A phenylalanine on one of the target's strands, with a tryptophan beside it, forms a hydrophobic patch in a site otherwise rich in tyrosines and acidic residues. The target is a chitin-binding type-2 domain-containing protein from crabs (Eubrachyura), and the design is a 64-residue minibinder. Every structure here is predicted, and every outcome is inferred from those predictions, with nothing measured.

Target sequence, possibly one domain of the protein: MKWSLVLAAVFLMAAPSIQDPVQCASEISSQCPPPGYEGDPVYFAVPEHCSMYCECSNGVAWQFSCPPGTLYDALSKECKFEYDVDCGARPNP

Starting binder: GVEFEVKARKDGRRYLLMKLNGDVYLYRVEGDRMTVVRYIPATMPAEVTRDIVRRILRYFSRLQ

Here is the predicted structure of the unmutated complex.
Amino acid sequence: MKWSLVLAAVFLMAAPSIQDPVQCASEISSQCPPPGYEGDPVYFAVPEHCSMYCECSNGVAWQFSCPPGTLYDALSKECKFEYDVDCGARPNP
Amino acid sequence: GVEFEVKARKDGRRYLLMKLNGDVYLYRVEGDRMTVVRYIPATMPAEVTRDIVRRILRYFSRLQ
């Protein structure tokens, strides 16, 4: 019982090797079109990170990272190589 | 392996949308080079991924 209970607790407590998806700040999500929107994709820059962007889905803004070596270009709305992106006020930490 | 692969075009540029091992990539294709311009990790909720992919496919087909 005692040793078996410890093993079960350890397995349950050690589970978070899976990275949960991250939502953008609620101020950004509130700008998303409502569910049922059928227009063009809607993107937002992440003010704190030049390498990240938000994309709306059913009223919620989800946070994405550009692949290593690339940054989010707010003008073209695409990830591009770092040398091609002007971050402006967004940090590139 | 590859679950699906769709060629697309926008503004005279070629793109490839690919789902590979649960991850989704949108590549811009320039000659023999491909640059990842969008990446959706497999950990994203499936409904969100499906919605984003549907929008990508509709967006490009409107501008071909």

The binder's fourth strand lies along the target. Its V37 forms a backbone hydrogen bond with target C79, and its R38 reaches target Y43 and Y53. Binder I40, P41, M44, P45, V48 and I52 together cover the aromatic pair, target F64 and W62. Further along the helix, binder R55, R58, Y59 and R62 meet the acidic target loop running from Y37 to P41. Each trial is made from the baseline, the best design so far, and compared with it.

Trial 1 makes the mutations I52P, R55A and R58E, and the modelled interface deteriorates sharply. The variant cannot be placed reliably on the target. In the baseline, binder I52 rests on target E55 and F64, R55 hydrogen-bonds to the backbone of target Y37 and G39, and R58 pairs with target E38. Proline may disrupt the helix, alanine cannot reach the loop, and glutamate may repel it, but their shares cannot be separated.

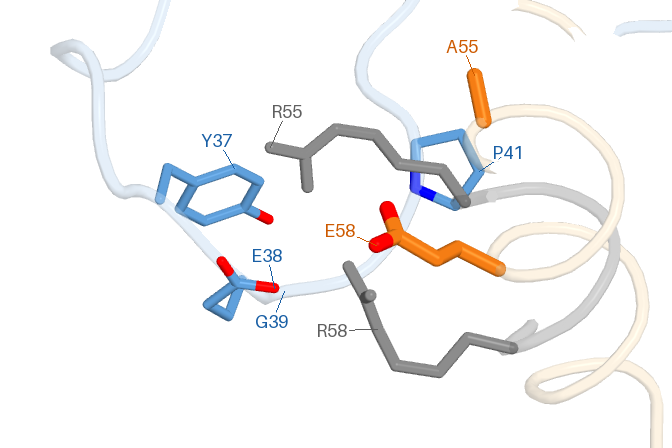
R55A and R58E are laid onto the baseline pose near target Y37, E38, G39 and P41, with old side chains gray, new ones orange and target residues blue. Only one of the repeated predictions is pictured each time, with dashes for its possible hydrogen bonds; a bond that most other predictions lack is treated as absent in the text.

Trial 2, with V36P, V37I and T43S, is predicted to be tolerated, and the baseline stays. Binder P36 keeps the contact with target P67 and adds target F81, while I37 still touches target E78 but lacks the backbone bond to target C79. Serine, like threonine, only grazes target Q19 and P21. Contacts also appear with target V10 and P16, so gains and losses may cancel.

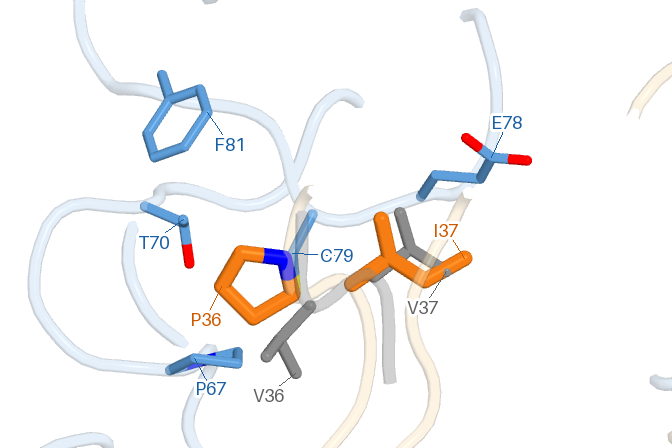
V36P and V37I appear near target P67, E78, C79 and F81, with the old binder laid onto the new pose.

Trial 3 combines R28Q, R33Q and V36M, and the modelled interface is about as good as before, so none is kept. Binder M36 takes over the contact with target P67, and position 33 stays clear of the target. The pose shifts, and target E78 loses its contacts with binder positions 15, 28 and 37, including the salt bridge. That bridge therefore seems dispensable in this combination.

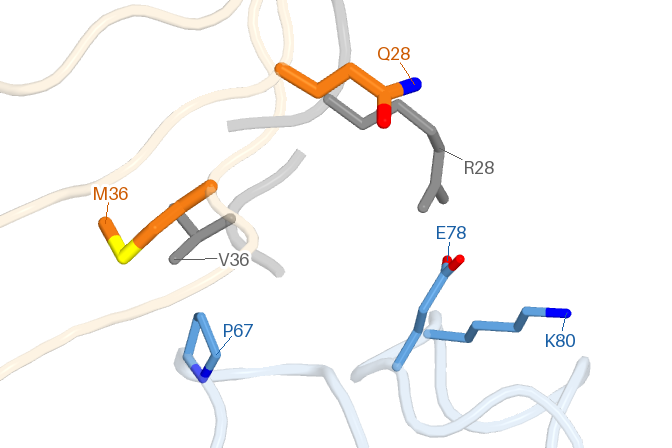
V36M and R28Q are shown with target P67, E78 and K80.

Trial 4 brings in T35Y, I52Y and R58N, and the result is expected to be a much weaker binder. No dependable pose emerges. Binder T35 only brushes target F81 in the baseline, whereas I52 is seated against target E55 and F64, where tyrosine may be too bulky. Asparagine also gives up the charge that pairs with target E38.

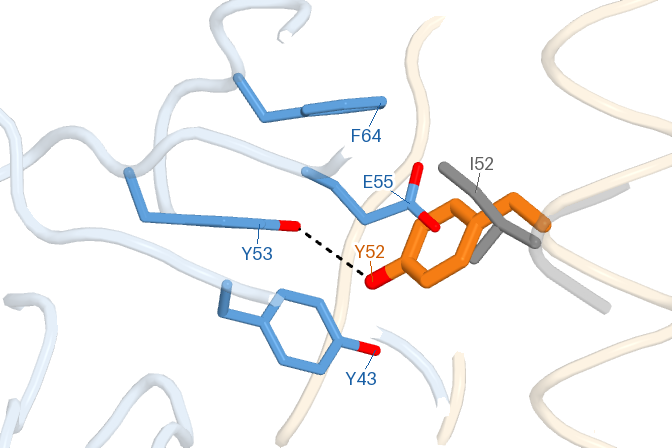
I52Y is shown with target Y43, Y53, E55 and F64.

In trial 5, Y15N, V36T and I52F are predicted to be severely damaging. Binder F52 still reaches target E55 and F64, but the pose moves and binder P41 leaves target F64, as though the larger ring displaces its neighbours. Binder N15 also loses the hydrogen bond to target E78, and T36 loses target P67, so the ring cannot take all the blame.

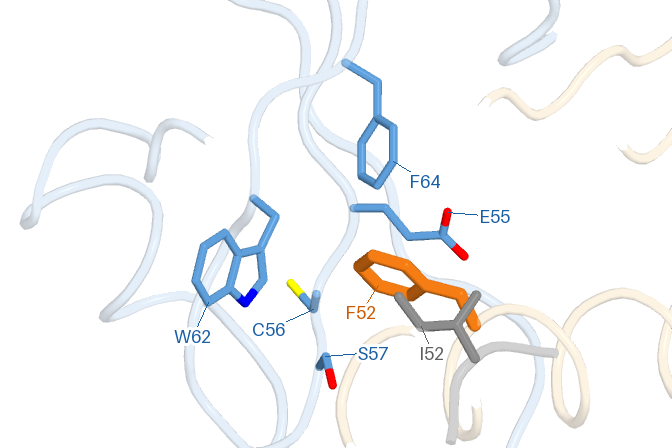
I52F appears near target E55, W62 and F64, with the old binder laid onto the new pose.

With R38A and R58M in trial 6, the modelled interface deteriorates. Binder R38 hydrogen-bonds to target Y43 and the backbone of target K77 while lying against target Y43, Y53 and E78. Alanine, without that length or polar tip, merely grazes target Y53. Binder M58 gives up the salt bridge and backbone hydrogen bond to target E38. Either loss could contribute.

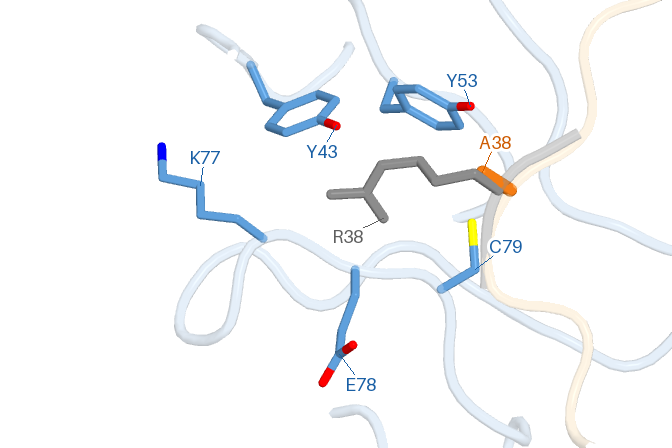
R38A is shown with target Y43, Y53, K77 and E78.

Trial 7 introduces V37Y, D51K and I52V, which are predicted to be very damaging. The complex has no trustworthy pose, so only the old contacts offer clues. Tyrosine may crowd the strand pairing at target C79, lysine replaces a short hydrogen-bond acceptor at target S57 with a long cation, and valine may underfill the space beside target F64.

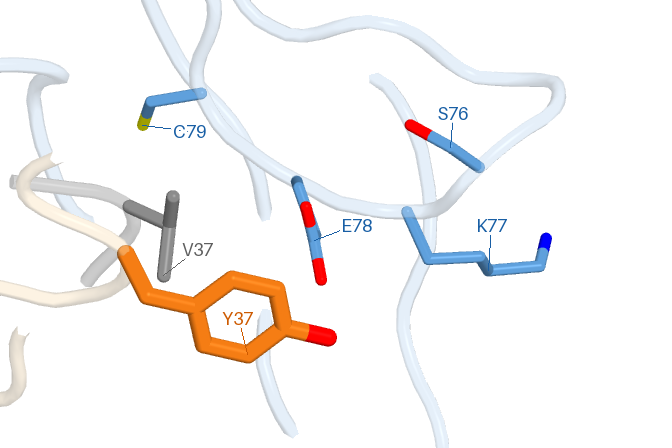
V37Y is laid onto the baseline pose near target K77, E78 and C79.

Trial 8 pairs V37I with M44L, giving what is expected to be a weaker binder. Binder I37 preserves valine's contacts, while L44 holds target W62 and F64 but misses target P21. Methionine's longer, flexible chain may be better at spanning this patch. Elsewhere, binder Y15 loses its bond to target E78, and R55 leaves target P41.

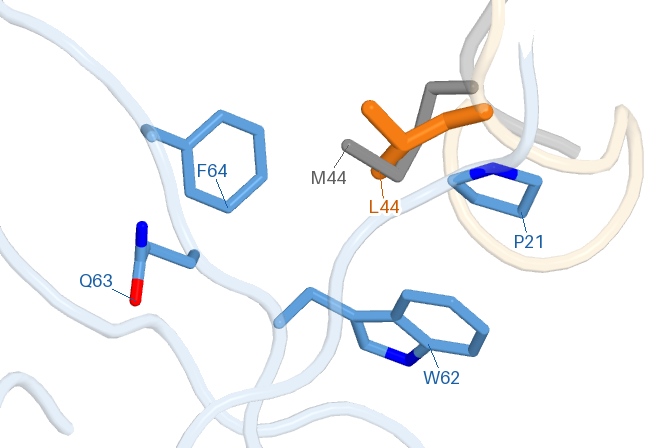
M44L is shown with target P21, W62 and F64.

Trial 9 makes V36P, Y39P and I56M, and the modelled interface deteriorates greatly. The contacts do not explain this well. Binder P36 touches target P67 and T70, P39 gains target P67 and a backbone hydrogen bond to target Y53, and M56 stays off the target, although R58 no longer leans on target E38. Strain from two prolines in one strand, or altered packing within the binder, is possible.

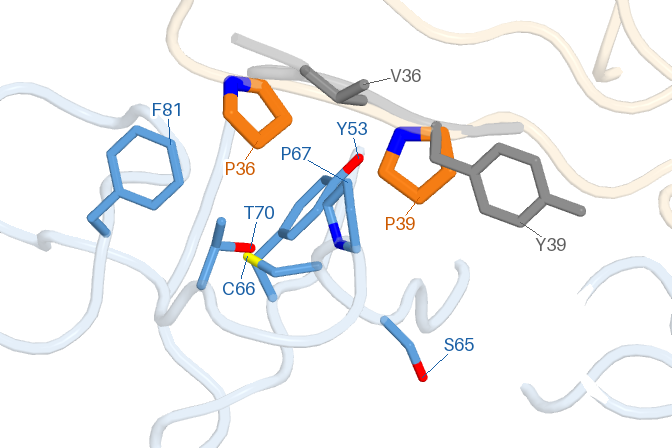
Y39P and V36P are shown with target Y53, P67, T70 and F81.

Trial 10, carrying R28L, D51L and R55E, is expected to give a far weaker binder. Its placement is uncertain. The leucines cannot reproduce the salt bridge to target E78 or the hydrogen bond to target S57. Glutamate cannot donate arginine's hydrogen bonds to the backbone of target Y37 and G39, and it would bring negative charge to an already acidic loop.

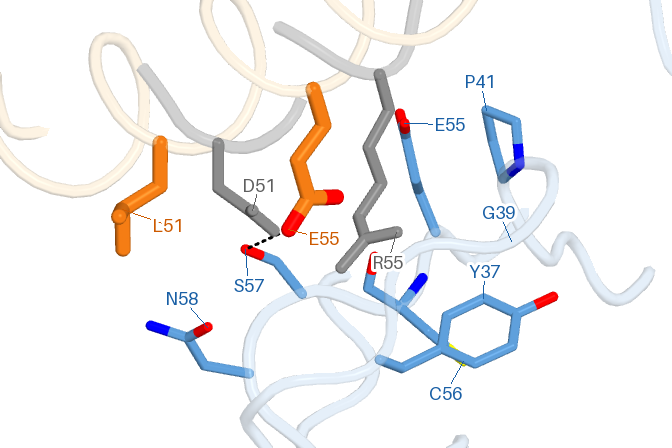
R55E and D51L are shown with target Y37, G39, P41 and S57.

Trial 11 pairs V36P with Y39H and is predicted to be advantageous, so both mutations enter the baseline. Binder P36 lies against target F81 as well as P67, and proline rings often sit well on aromatic faces. Binder H39, like the tyrosine, makes only glancing contact. Binder R55 gains packing with target D40, while R58 loses its packing with target E38. Since V36P also appears in trials 2 and 9 without a gain, the credit belongs to the combination.

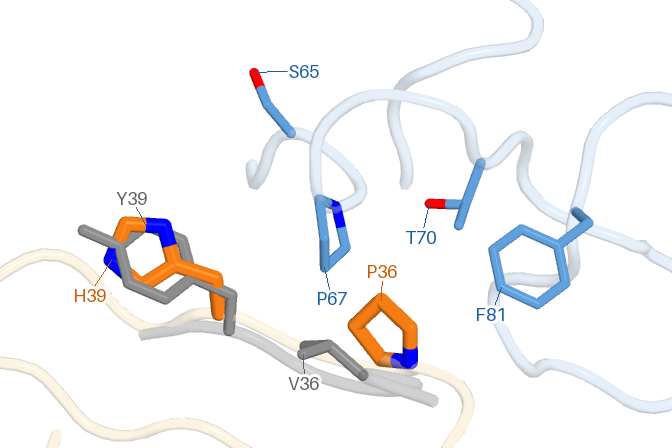
V36P and Y39H are shown with target S65, P67, T70 and F81.

Trial 12 adds F4W, T43S and F60Y, and the modelled interface improves, so all three are carried forward. Binder S43 hydrogen-bonds to the backbone of target Q19, where threonine only skims target P21. Binder Y60 just reaches target E78, and W4 has no lasting target contact. Binder H39 settles onto target P67, while R55 leaves target D40 and P41. The serine bond may help, but it is absent in trial 2, and no mutation here is tested alone.

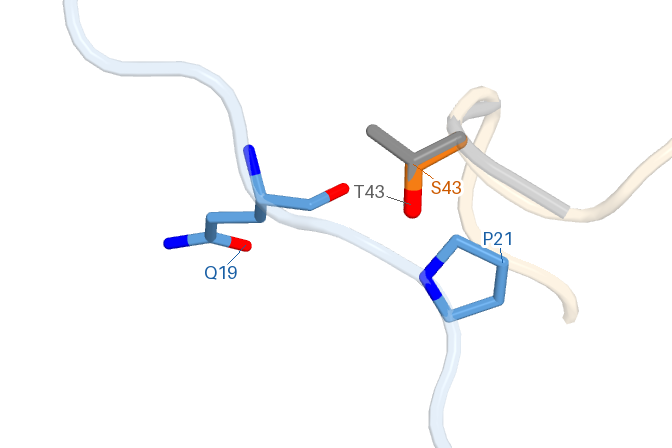
T43S is shown with target Q19 and P21.

In trial 13, D51P, I52P and Y60F are predicted to be highly damaging. Binder position 51 loses its hydrogen bond to target S57, position 52 loses target F64, and position 60 its faint touch on target E78. Binder P41 also leaves target F64, and M44 and P45 leave target W62. Consecutive prolines probably distort the helix and loosen the whole hydrophobic cluster.

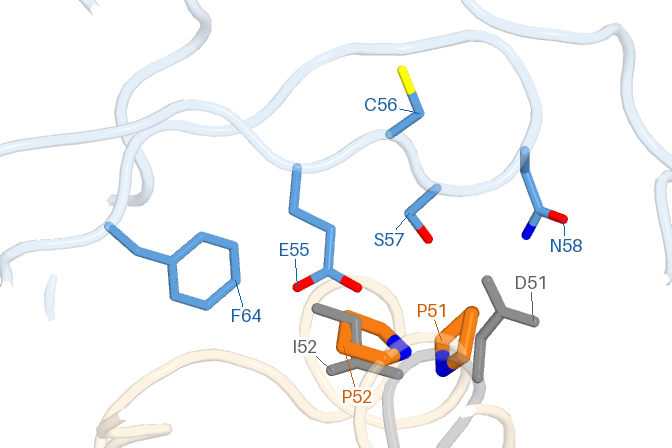
I52P and D51P are shown with target E55, S57, N58 and F64.

Trial 14 makes N21D and Y25W, which are predicted to be tolerated but are not kept. Binder position 21 stays off the target. Binder W25 newly reaches target P67 and R55 regains target P41, while V37 loses its packing with target E78. An added contact does not necessarily make a better design.

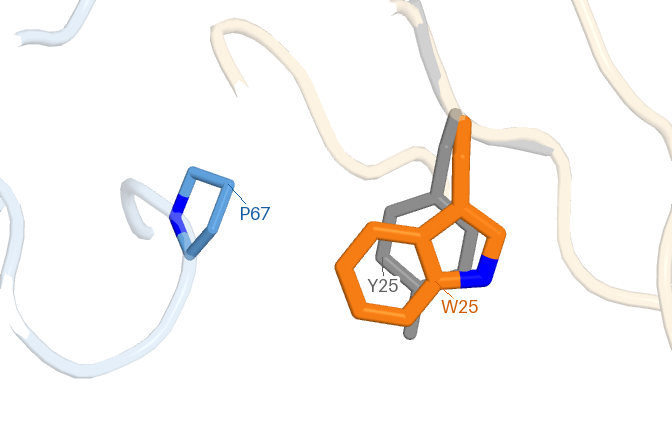
Y25W is shown with target P67.

With L20V and L57R, trial 15 is expected to yield a weaker binder. Neither position holds a target contact before or after, and the only loss is between binder H39 and target P67. The cause may lie in the binder's own fold, where a smaller side chain or a new charge could unsettle the packing of strands and helix.

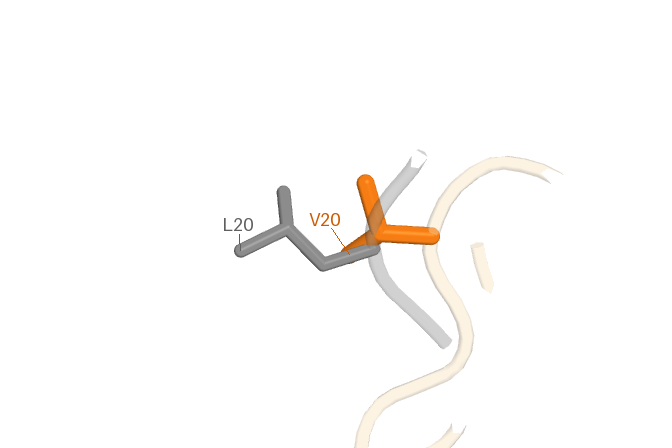
L20V is shown with no target residue close enough to draw.

Trial 16 combines Y15H, R38Y and D51L, and the modelled interface deteriorates severely. No reliable pose is found. All three binder positions make hydrogen bonds in the baseline: Y15 to target E78, R38 to target Y43 and K77, and D51 to target S57. Histidine may fall short, a rigid tyrosine is unlikely to follow arginine's path, and leucine has no polar group.

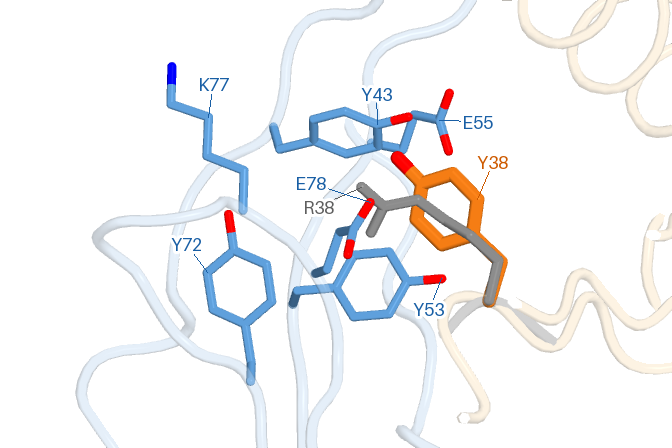
R38Y is laid onto the baseline pose near target Y43, Y53, K77 and E78.

Trial 17, with R33Q and D51Y, is predicted to be damaging. Binder Y51 trades the hydrogen bond to target S57 for one to the backbone of target Y37, and rests on target S57 and N58. Binder R55 loses its packing with target Y37 and pairs with target E38. Because R33Q makes no contact and is tolerated within trial 3, D51Y is the likelier cause.

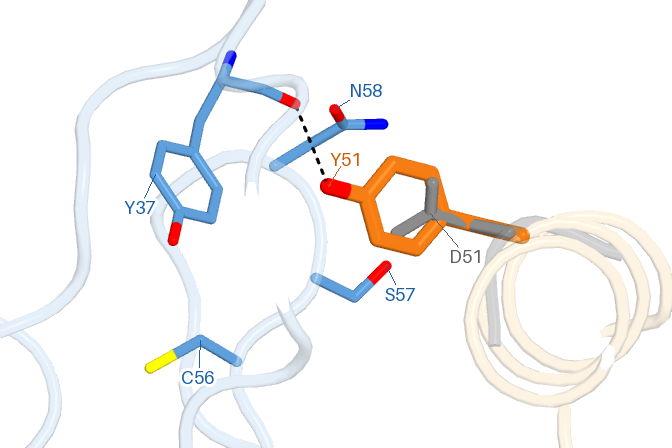
D51Y is shown with target Y37, S57 and N58.

The best design overall comes from trial 12. It carries F4W, V36P, Y39H, T43S and F60Y, has a confidently predicted interface, and is expected to be a much stronger binder than the start.

Final binder: GVEWEVKARKDGRRYLLMKLNGDVYLYRVEGDRMTPVRHIPASMPAEVTRDIVRRILRYYSRLQ

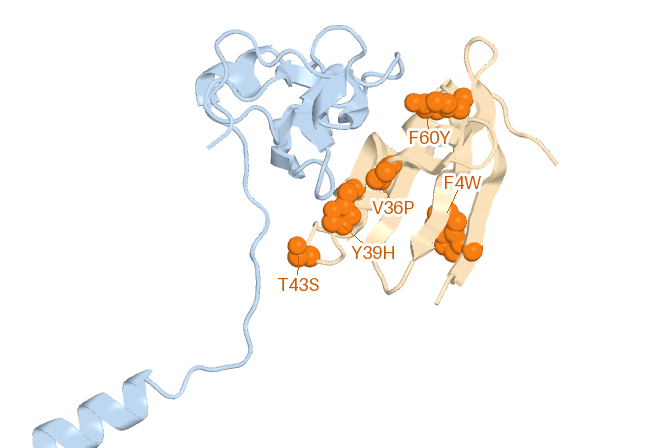
The whole final complex is shown with the target pale blue, the binder pale orange and the side chains that differ from the start as orange spheres.

The predictions favor a closely fitted hydrophobic cover over target F64 and W62, built from binder I40, P41, M44, P45, V48 and I52. Methionine at binder position 44 extends that cover to target P21. Isoleucine is the safest choice at binder position 52, since every variant with proline, valine, phenylalanine or tyrosine there fares far worse, though always alongside other mutations.

Around this patch, they favor specific polar partners: a short acceptor at binder position 51 for target S57, arginine at 38 for target Y43, Y53 and K77, and arginines at 55 and 58 for the target's acidic loop. Along the strand, binder V37 pairs with target C79, P36 and H39 together suit the surface at target P67, and S43 in the following loop can bond to target Q19. Binder Y15 and R28 engage target E78, but these contacts appear more negotiable. The changes to avoid, judging from combined mutations, are prolines in the helix or at both 36 and 39, bulky replacements at 51 and 52, negative charge facing the acidic loop, and replacing binder L20 and L57 on the assumption that residues outside the interface are free to change.